# Shaping a nanobody against an N-acetyltransferase

The surface this nanobody covers belongs to an N-acetyltransferase from Ignavibacteria. It runs across strands, loops and a helical stretch, mixing charged side chains with small hydrophobic patches.

The target sequence, which may be one domain of the protein: MEQKVKKEEKRFVIYTKEKEVYVEFQMRDETMDLDHTYTHPELRGKGLAALVVRAALEYAKENKFKVIPTCSYVRSFINKNEEYKTMVV

The starting nanobody, 118 residues long: EVQLVESGGGLVQPGGSLRLSCAASGYTFGIVSMGWYRQAPGKGREFVAAIWIDGFLLYADSVKGRFTISRDNSKNTVYLQMNSLRAEDTAVYYCAAYDRSYGRELYWGQGTQVTVSS

Predicted structure:
């Protein structure tokens, strides 16, 4: 079954039953600060954090936002996915 | 308010080295990352390297293995050691600092010119 990432006001999230995986963000002008990730313990090891982070980065790319990867998970993700390095400020 | 001052730019031959410095002053308690960006004539500003307060390093692929970012013990000065310089590294190099106090401010230095030419 396909996992859907929803965009909320300050986060990108996957809901599965009563559990969540998300990345939070703060906007300043045209810069997106991706500052916190959370994975419910029962959802760990399933690649869901990567899905929410990629969705946030693709959203920033579509809107021509620059990205500040304050969250260490996001930094690691970008380090492995060089196409997003050009967006980093 | 944070103020950033770059130094160390100059003219160098291909294959040469330069070391850039960026000193942060003012209210630096909220700075969580410092990094280097560059802008070549007629191009947009591009990411070069950053160092985070937890020691995490990120490099643009075009400079990885040739450039090294580091930070002094005070964490108020960052350096960019640039080795094996190429003509395409010619640019104005800017220091930036991200402050996560309230306001979430991105501060920029004035830039320092690096020219790689025969």
């Amino acid at each position: 079954m396909e996992q859907k990432v929803k965009k909320e006001e300050k986060r990108f999230v996957i809901y599965t039953k009563e559990k969540e995986v998300y990345v939070e963000f703060q906007m300043r002008d045209e810069t997106m600060d991706l500052d916190h990730t959370y994975t419910h313990p029962e959802l760990r090891g399933k690649g869901l954090a990567a899905l929410v982070v990629r969705a946030a980065l693709e959203y920033a790319k579509e809107n021509k936002f620059k990205v500040i990867p304050t969250c260490s998970y996001v930094r690691s993700f970008i380090n492995k996915n060089e196409e997003y390095k050009t967006m980093v400020v | 308010e944070v103020q950033l001052v770059e130094s160390g730019g100059g003219l160098v031959q291909p294959g040469g080295s330069l070391r850039l410095s960026c000193a942060a002053s003012g209210y630096t308690f909220g700075i969580v990352s410092m990094g280097w960006y560059r802008q070549a004539p007629g191009k947009g500003r591009e990411f070069v390297a950053a160092i985070w307060i937890d020691g995490f390093l990120l490099y643009a692929d075009s400079v990885k293995g040739r450039f090294t970012i580091s930070r002094d013990n005070s964490k108020n000065t960052v350096y960019l050691q640039m080795n094996s310089l190429r003509a395409e590294d010619t640019a104005v190099y800017y220091c930036a600092a991200y402050d996560r106090s309230y306001g979430r401010e991105l501060y920029w230095g004035q830039g320092t010119q690096v020219t790689v030419s025969s």

Nothing here is measured in a lab: all structures and effects on binding are a model's predictions. Residues are numbered sequentially along each chain, not by an antibody scheme.

At the start, the nanobody's CDR2 loop sits by the target's Arg75, its CDR3 loop reaches the target's Arg28, Asp33 and Asp35, and its framework covers the target's Val88 and Val89. A script chooses the mutations, always in the nanobody, and applies them to the best design so far, against which each result is judged.

## 1. What does Glu105 to Trp do?

Glu105, in CDR3, forms a salt bridge with the target's Arg28. The mutation is strongly disfavored by the calculation and is dropped. The model finds no reliable placement for the nanobody, perhaps because a bulky aromatic ring fits poorly in this charged spot.

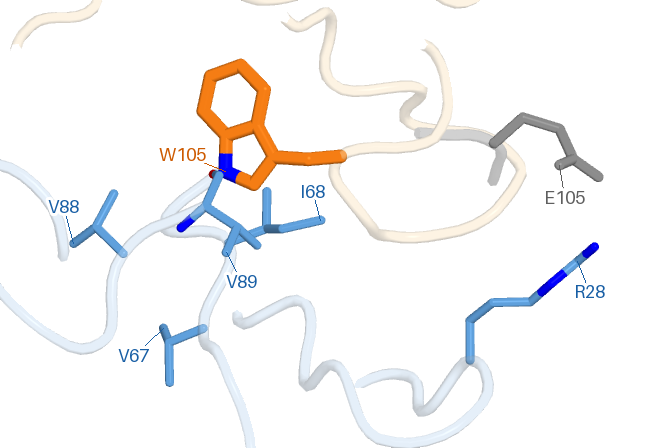
Glu105 (gray) to Trp (orange), overlaid on the earlier pose, with target residues including Arg28, Ile68 and Val89 in blue. Throughout, dashed lines are the polar contacts of just the one model drawn; the text goes by what most predictions agree on, which may be fewer bonds.

## 2. How do Phe56 to Leu and Tyr98 to Leu fare?

Phe56 in CDR2 rests against the target's Arg75, while Tyr98 in CDR3 hydrogen-bonds to the target's Asp33 and touches its Ile68. This design ranks far lower, so the starting sequence stays. No dependable pose emerges. Leucine lacks both a flat ring and a hydroxyl, and either mutation could be responsible.

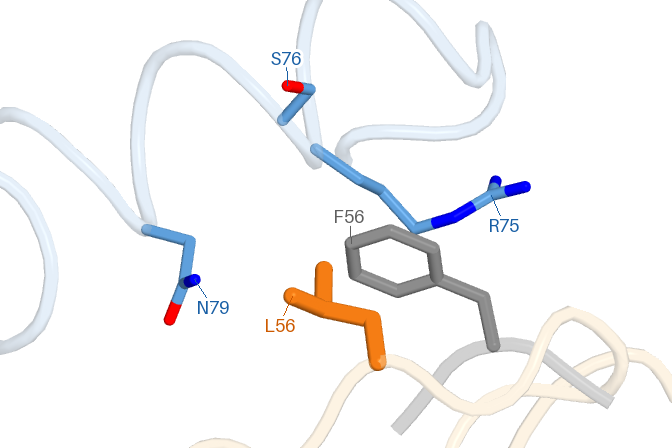
Phe56 to Leu beside the target's Arg75, Ser76 and Asn79.

## 3. What comes of Val32 to Ile and Leu106 to Val?

Val32 in CDR1 has no lasting contact, and Leu106 in CDR3 leans on the target's Val89. Predicted affinity increases, and both mutations are kept. Ile32 reaches the target's Thr70, while Val106 only grazes its Ile68 and Val89. The nanobody's Tyr37 loses a hydrogen bond to that valine's backbone. Isoleucine's extra carbon may outweigh these losses, though neither mutation is tested alone.

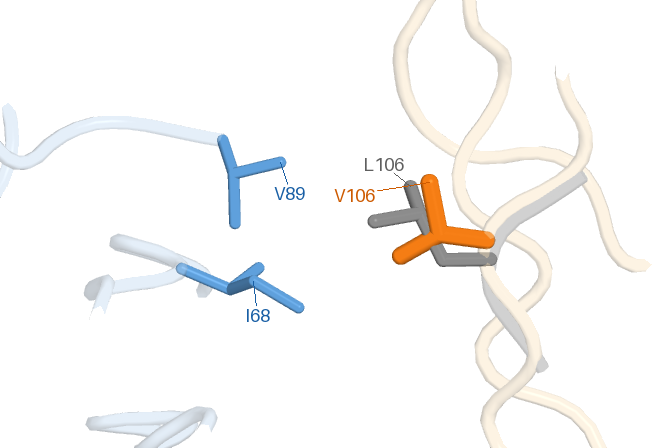
Leu106 to Val near the target's Ile68 and Val89.

## 4. Does Leu57 to Thr matter?

Leu57 lies in CDR2 without engaging the target. The ranking is about the same, and leucine stays. Threonine makes no steady contact either, which probably explains the tie.

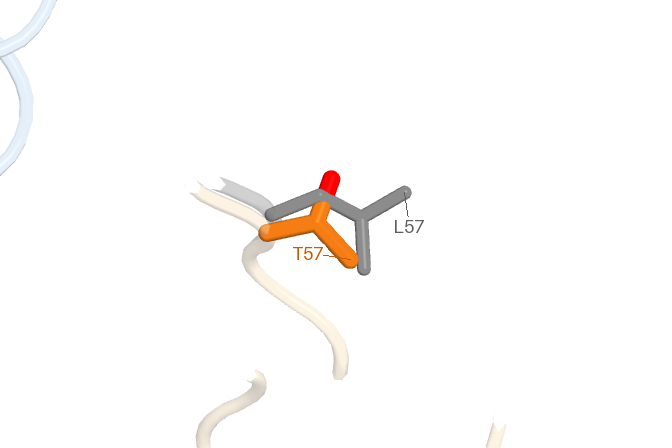
Leu57 to Thr, with no target residue close enough to draw.

## 5. What about Ile53 to Thr, Arg100 to Lys, Gly103 to Asp and Glu105 to Arg?

Ile53 in CDR2 has no regular partner. In CDR3, Arg100 currently touches the target's Thr70, while the Gly103 backbone and Glu105 side chain both hold the target's Arg28.

The combination comes out ahead in the prediction and becomes the best design so far. Lys100 still meets the target's Thr70 and forms a salt bridge with its Asp35, while the other new residues make no consistent contact. That bridge may help, but the credit cannot be divided. The Glu105 salt bridge appears dispensable in this setting.

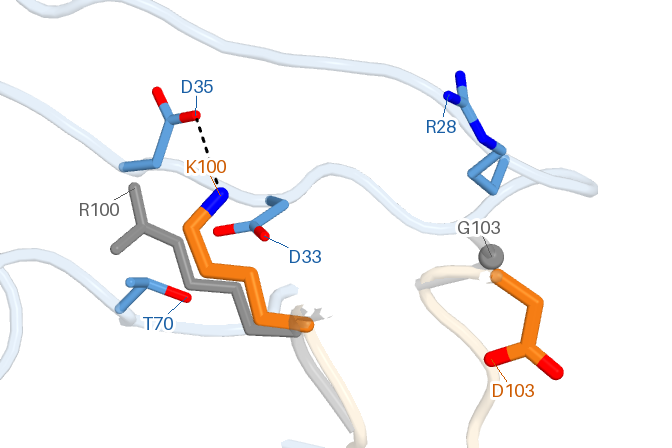
Arg100 to Lys and Gly103 to Asp, with the target's Arg28, Asp33, Asp35 and Thr70.

## 6. Where do Asp54 to Gly and Val106 to Ser lead?

Asp54 in CDR2 pairs with the target's Arg75, and Val106 brushes the target's Ile68 and Val89. Predicted affinity decreases sharply, and the pair is discarded. The model cannot settle on a pose. Removing a salt bridge and placing a polar group by a hydrophobic patch are both plausible costs.

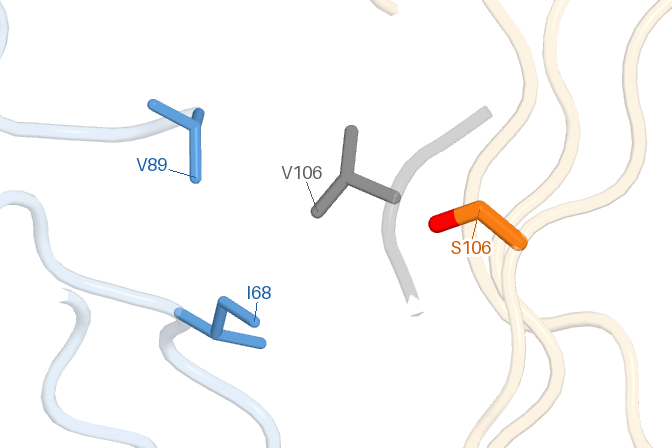
Val106 to Ser next to the target's Ile68 and Val89.

## 7. What follows from Ile32 to Thr, Asp54 to Glu, Leu58 to Phe and Lys100 to Tyr?

Ile32 and Lys100 touch the target's Thr70. Asp54 and Lys100 form salt bridges with its Arg75 and Asp35, respectively, and Leu58 in CDR2 nestles among its Asn79, Lys85 and Val88.

The design ranks much lower and is set aside. Glu54 preserves its bridge, but Tyr100 cannot, Thr32 loses contact, and Phe58 leaves the target's Asn79. The nanobody's Tyr59 also loses its backbone hydrogen bond. New contacts elsewhere with the target's Thr70 and Val89 seem not to compensate.

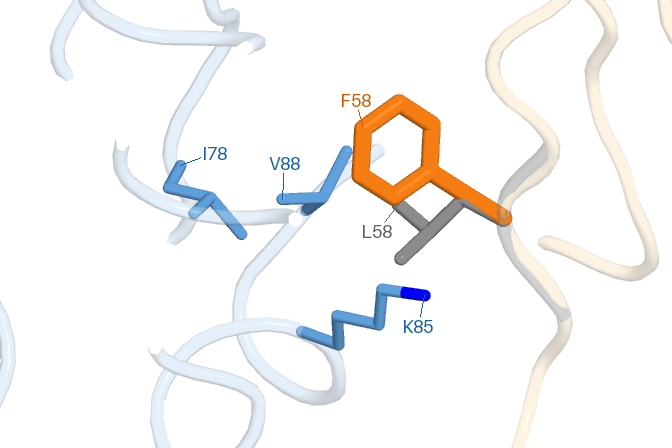
Leu58 to Phe by the target's Ile78, Lys85 and Val88, with the old binder laid onto the new pose.

## 8. How do Asp54 to Met, Phe56 to Ile, Leu58 to Tyr and Tyr98 to Ile compare?

The three CDR2 residues line the target's helical region from Arg75 to Lys85, and Tyr98 bonds to the target's Asp33. The calculation heavily disfavors this set, so none of it is kept. With no trustworthy pose, the cause is uncertain, but methionine and isoleucine cannot reproduce the polar bonds of Asp54 and Tyr98.

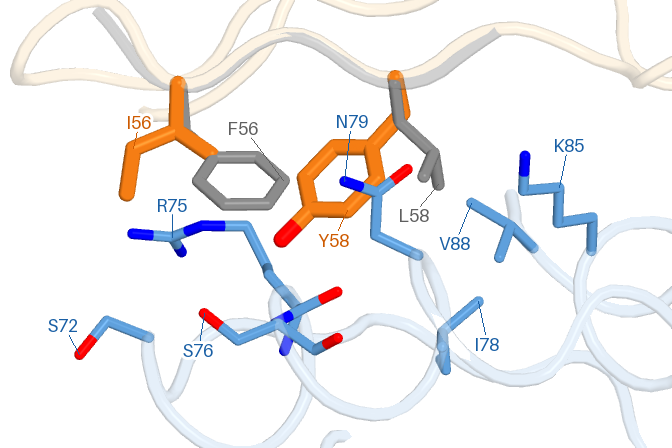
Leu58 to Tyr and Phe56 to Ile, overlaid on the earlier pose near the target's Arg75, Asn79, Lys85 and Val88.

## 9. What is the effect of Phe29 to Gly?

Phe29 in CDR1 makes no stable contact with the target. Predicted affinity is essentially unchanged, and the mutation is not adopted. Glycine has no partner either, suggesting that the ring adds little to this interface.

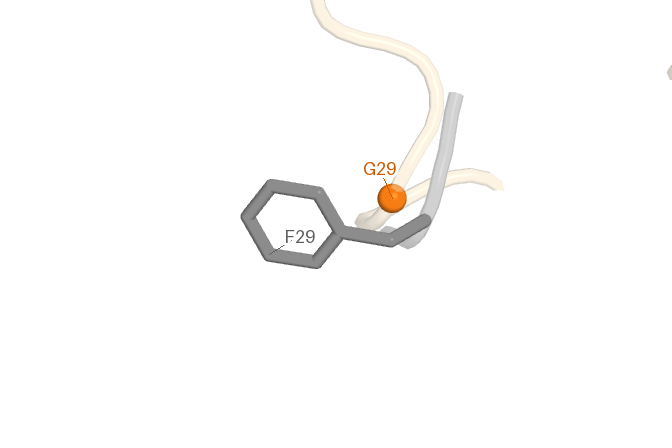
Phe29 to Gly, with no target residue within drawing range.

## 10. What does Leu57 to Thr do in the current background?

Leu57 still has no hold on the target. The two designs come out about level in the prediction, so leucine remains. Threonine again finds no partner, consistent with a position outside the interface.

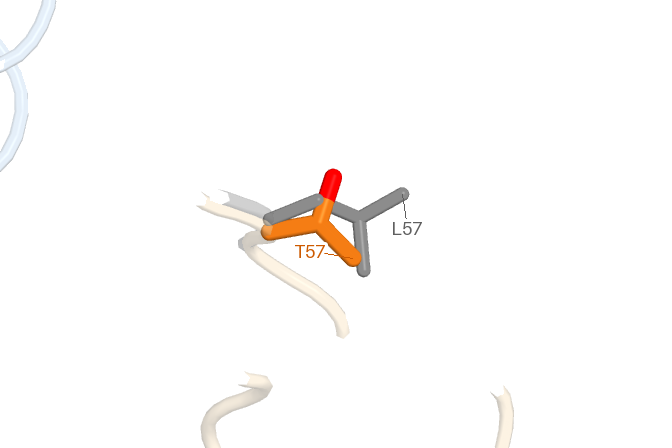
Leu57 to Thr, with the target too distant to appear.

## 11. Does Asp99 to Asn make a difference?

Asp99 sits in CDR3 between Tyr98 and Lys100, with no steady target contact of its own. The mutation is favored by the calculation and carried forward. Asn99 also lacks a partner, so contacts do not explain the gain. Removing a negative charge near the target's acidic Asp33 and Asp35 might help, as might a change in loop shape.

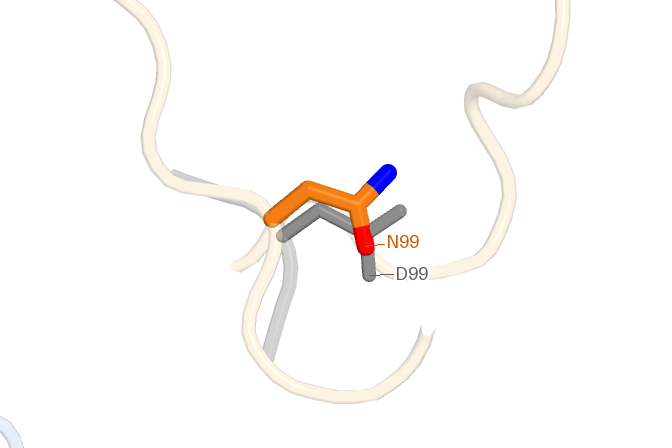
Asp99 to Asn, with no target residue near enough to show.

## 12. What happens with Arg104 to Leu and Val106 to Phe?

Arg104 in CDR3 hydrogen-bonds to the backbone of the target's Met27 and lies against its Arg28 despite their like charges. Val106 touches the target's Val89. The pair falls far behind in the prediction and is dropped. Leu104 only skims the target's Gln26 and Arg28, while Phe106 keeps the valine contact. The lost backbone bond may contribute, along with Lys100 leaving the target's Thr70.

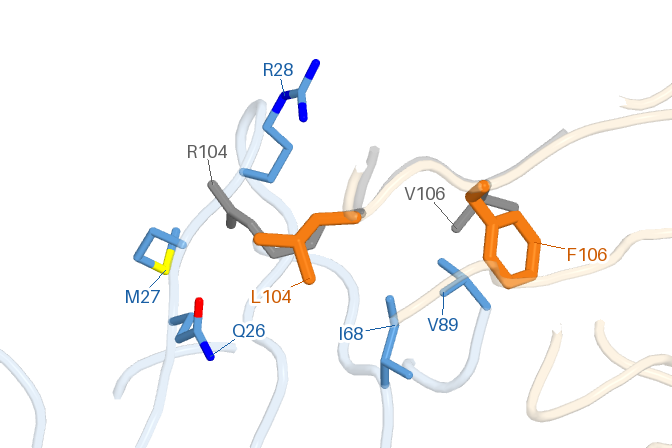
Arg104 to Leu and Val106 to Phe, with the target's Gln26, Met27, Arg28, Ile68 and Val89.

## 13. How do Tyr98 to Ile and Arg104 to Lys turn out?

Tyr98 spans the target's Asp33 and Ile68, and Arg104 holds the backbone of its Met27. There is a large decrease in predicted affinity, and neither mutation is retained. Both hydrogen bonds vanish, Lys100 loses its bridge to the target's Asp35, and Ile32 and Lys100 leave its Thr70. The disruption appears to spread beyond the mutated sites.

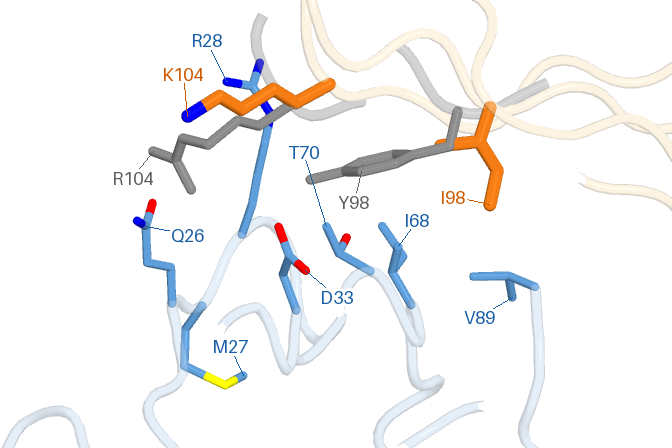
Arg104 to Lys and Tyr98 to Ile among target residues including Met27, Arg28, Asp33 and Ile68.

## 14. What do Leu58 to Tyr and Arg105 to Lys change?

Leu58 contacts the target's Asn79, Lys85 and Val88, and Arg105 now lies along its Arg28. This design ranks far below the best design so far, which stands. Tyr58 trades the target's Lys85 for its Ile78, and Lys105 merely brushes its Asp29. The larger ring may fit poorly, or lysine may miss arginine's ability to stack on another arginine.

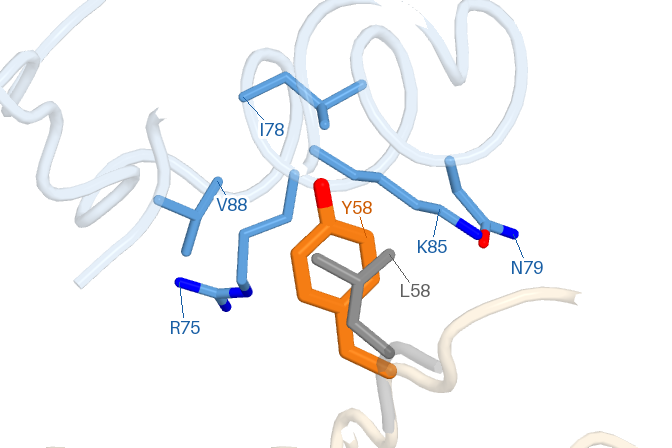
Leu58 to Tyr beside the target's Arg75, Ile78, Asn79, Lys85 and Val88.

## 15. What does Tyr98 to Asp do alone?

Tyr98 offers a hydrogen bond to the target's Asp33 and a nonpolar surface to its Ile68. The calculation strongly disfavors the mutation, so tyrosine stays. The pose shifts, with Asp98 pairing with the target's Arg28 and Ile32 leaving its Thr70. Aspartate is probably repelled by the target's Asp33, and a new salt bridge seems a poor exchange for tyrosine's fit.

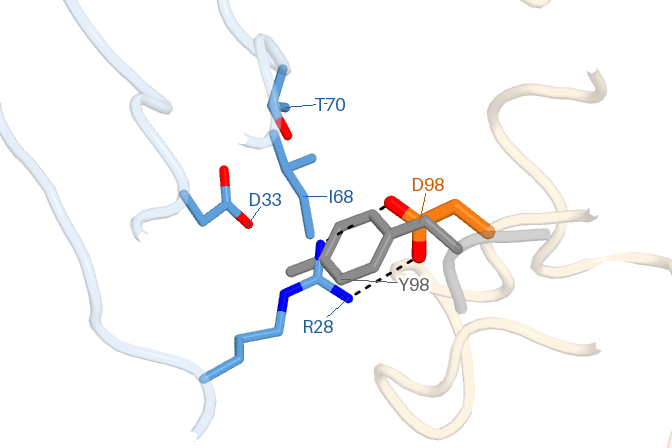
Tyr98 to Asp with the target's Arg28, Asp33, Ile68 and Thr70.

## 16. Where do Trp52 to His and Tyr59 to Pro land?

In CDR2, Trp52 covers the target's Pro69 and Arg75, and the Tyr59 backbone bonds to its Lys85. The design ranks lower and is not kept. Those contacts survive, and His52 even adds a hydrogen bond to the target's Arg75, so the contacts offer no clear explanation. A smaller ring or proline's rigidity could be the cost.

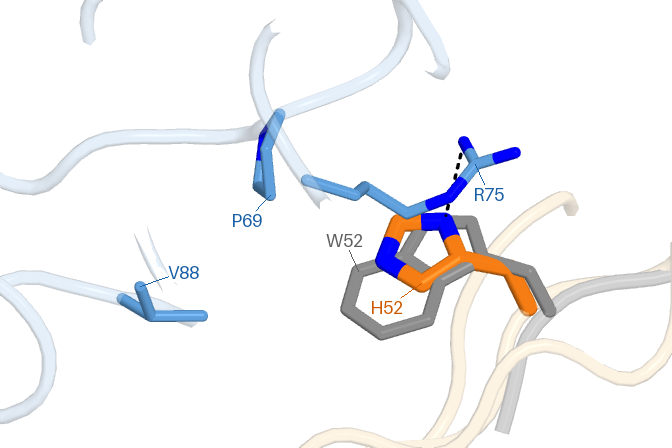
Trp52 to His near the target's Pro69, Arg75 and Val88.

## 17. What results from Asp54 to Glu, Leu58 to Val, Tyr98 to Thr and Lys100 to Asn?

Asp54 pairs with the target's Arg75, and Leu58 sits by its Val88. Tyr98 bonds to the target's Asp33, while Lys100 now bridges both its Asp33 and Asp35. Predicted affinity decreases steeply, and the set is rejected. No convincing pose is found, possibly because both partners of the acidic patch change together.

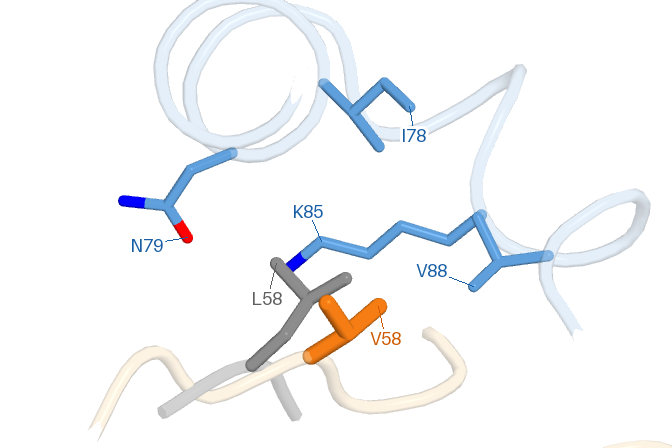
Leu58 to Val by the target's Ile78, Asn79, Lys85 and Val88.

## 18. How about Ile32 to Val, Tyr59 to His, Arg105 to Lys and Val106 to Ile?

These residues meet the target's Thr70, Lys85, Arg28 and Val89, respectively. The design comes out behind in the prediction and is left aside. His59 keeps the backbone bond and Ile106 adds contact with the target's Ile68, but Val32 loses its partner and Lys105 scarcely reaches the target's Arg28. Those two losses are plausible causes.

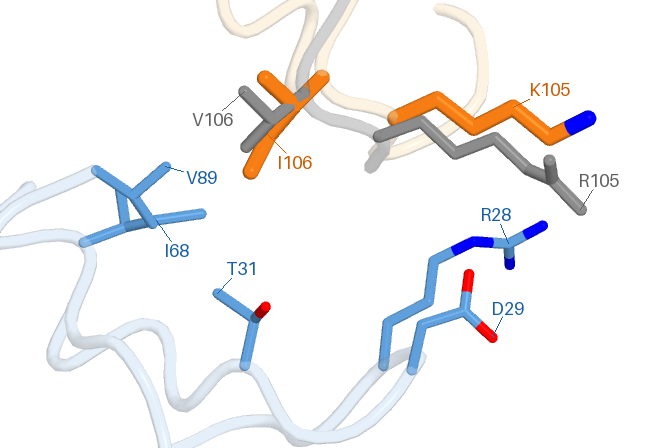
Val106 to Ile and Arg105 to Lys, with target residues including Arg28, Ile68 and Val89.

## 19. What do Ile32 to Gly, Trp52 to Phe, Asp54 to Gly and Arg105 to Tyr bring?

Ile32 touches the target's Thr70, Trp52 and Asp54 share its Arg75, and Arg105 rests on its Arg28. The result ranks far lower and is discarded. The model cannot place it with confidence. Trimming several contacting side chains probably removes too much, though no single mutation can be blamed.

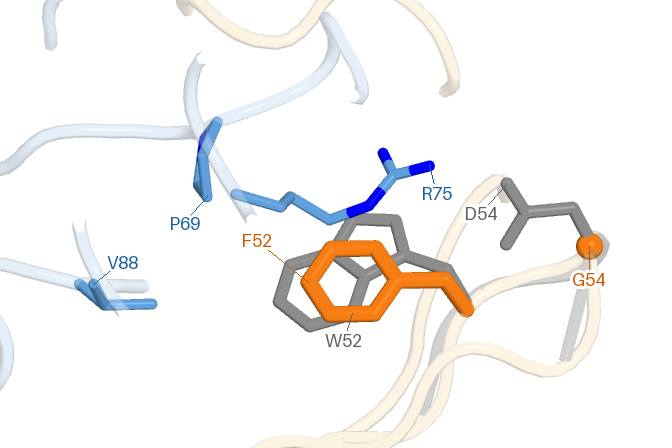
Trp52 to Phe and Asp54 to Gly, overlaid on the earlier pose with the target's Pro69, Arg75 and Val88.

## What this target wants from a binder

Design 11 is the overall best, ranking far higher than the start with a confidently predicted interface. It carries Val32 to Ile, Ile53 to Thr, Asp99 to Asn, Arg100 to Lys, Gly103 to Asp, Glu105 to Arg and Leu106 to Val.

Its sequence: EVQLVESGGGLVQPGGSLRLSCAASGYTFGIISMGWYRQAPGKGREFVAAIWTDGFLLYADSVKGRFTISRDNSKNTVYLQMNSLRAEDTAVYYCAAYNKSYDRRVYWGQGTQVTVSS

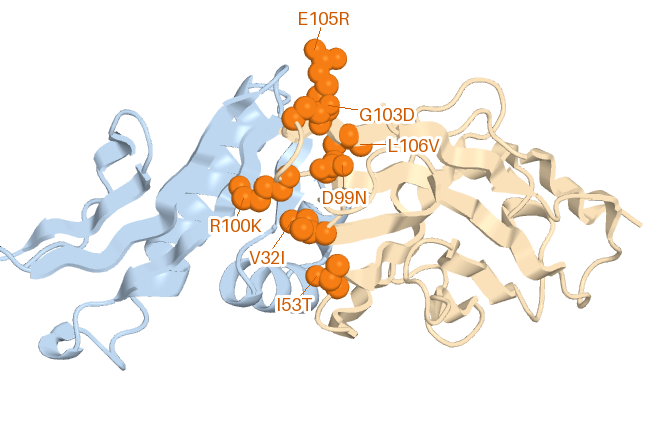
The final complex, with the target pale blue, the nanobody pale orange and side chains that differ from the start as orange spheres.

In CDR3, the predictions favor tyrosine at 98, whose hydroxyl and ring suit the target's Asp33 and Ile68, and neutral asparagine over aspartate at 99. Single mutations support both preferences.

Other preferences rest mostly on combined mutations and are less certain. The predictions favor a positive Lys100 facing the target's Asp33 and Asp35, arginines at 104 and 105 along its Met27 and Arg28, and aliphatic residues at 32 and 106 against its Thr70 and Val89. In CDR2, they favor aromatic Trp52 and Phe56 with acidic Asp54 around the target's Arg75. Leu58 joins the framework's Tyr37 and Phe47 in covering the target's Val88.

The mutations tried at binder positions 29 and 57 make little predicted difference. The changes to avoid are tryptophan at 105 and aspartate at 98, and probably also other replacements of Tyr98, aromatic rings at 58, and the loss of Asp54 or Arg104.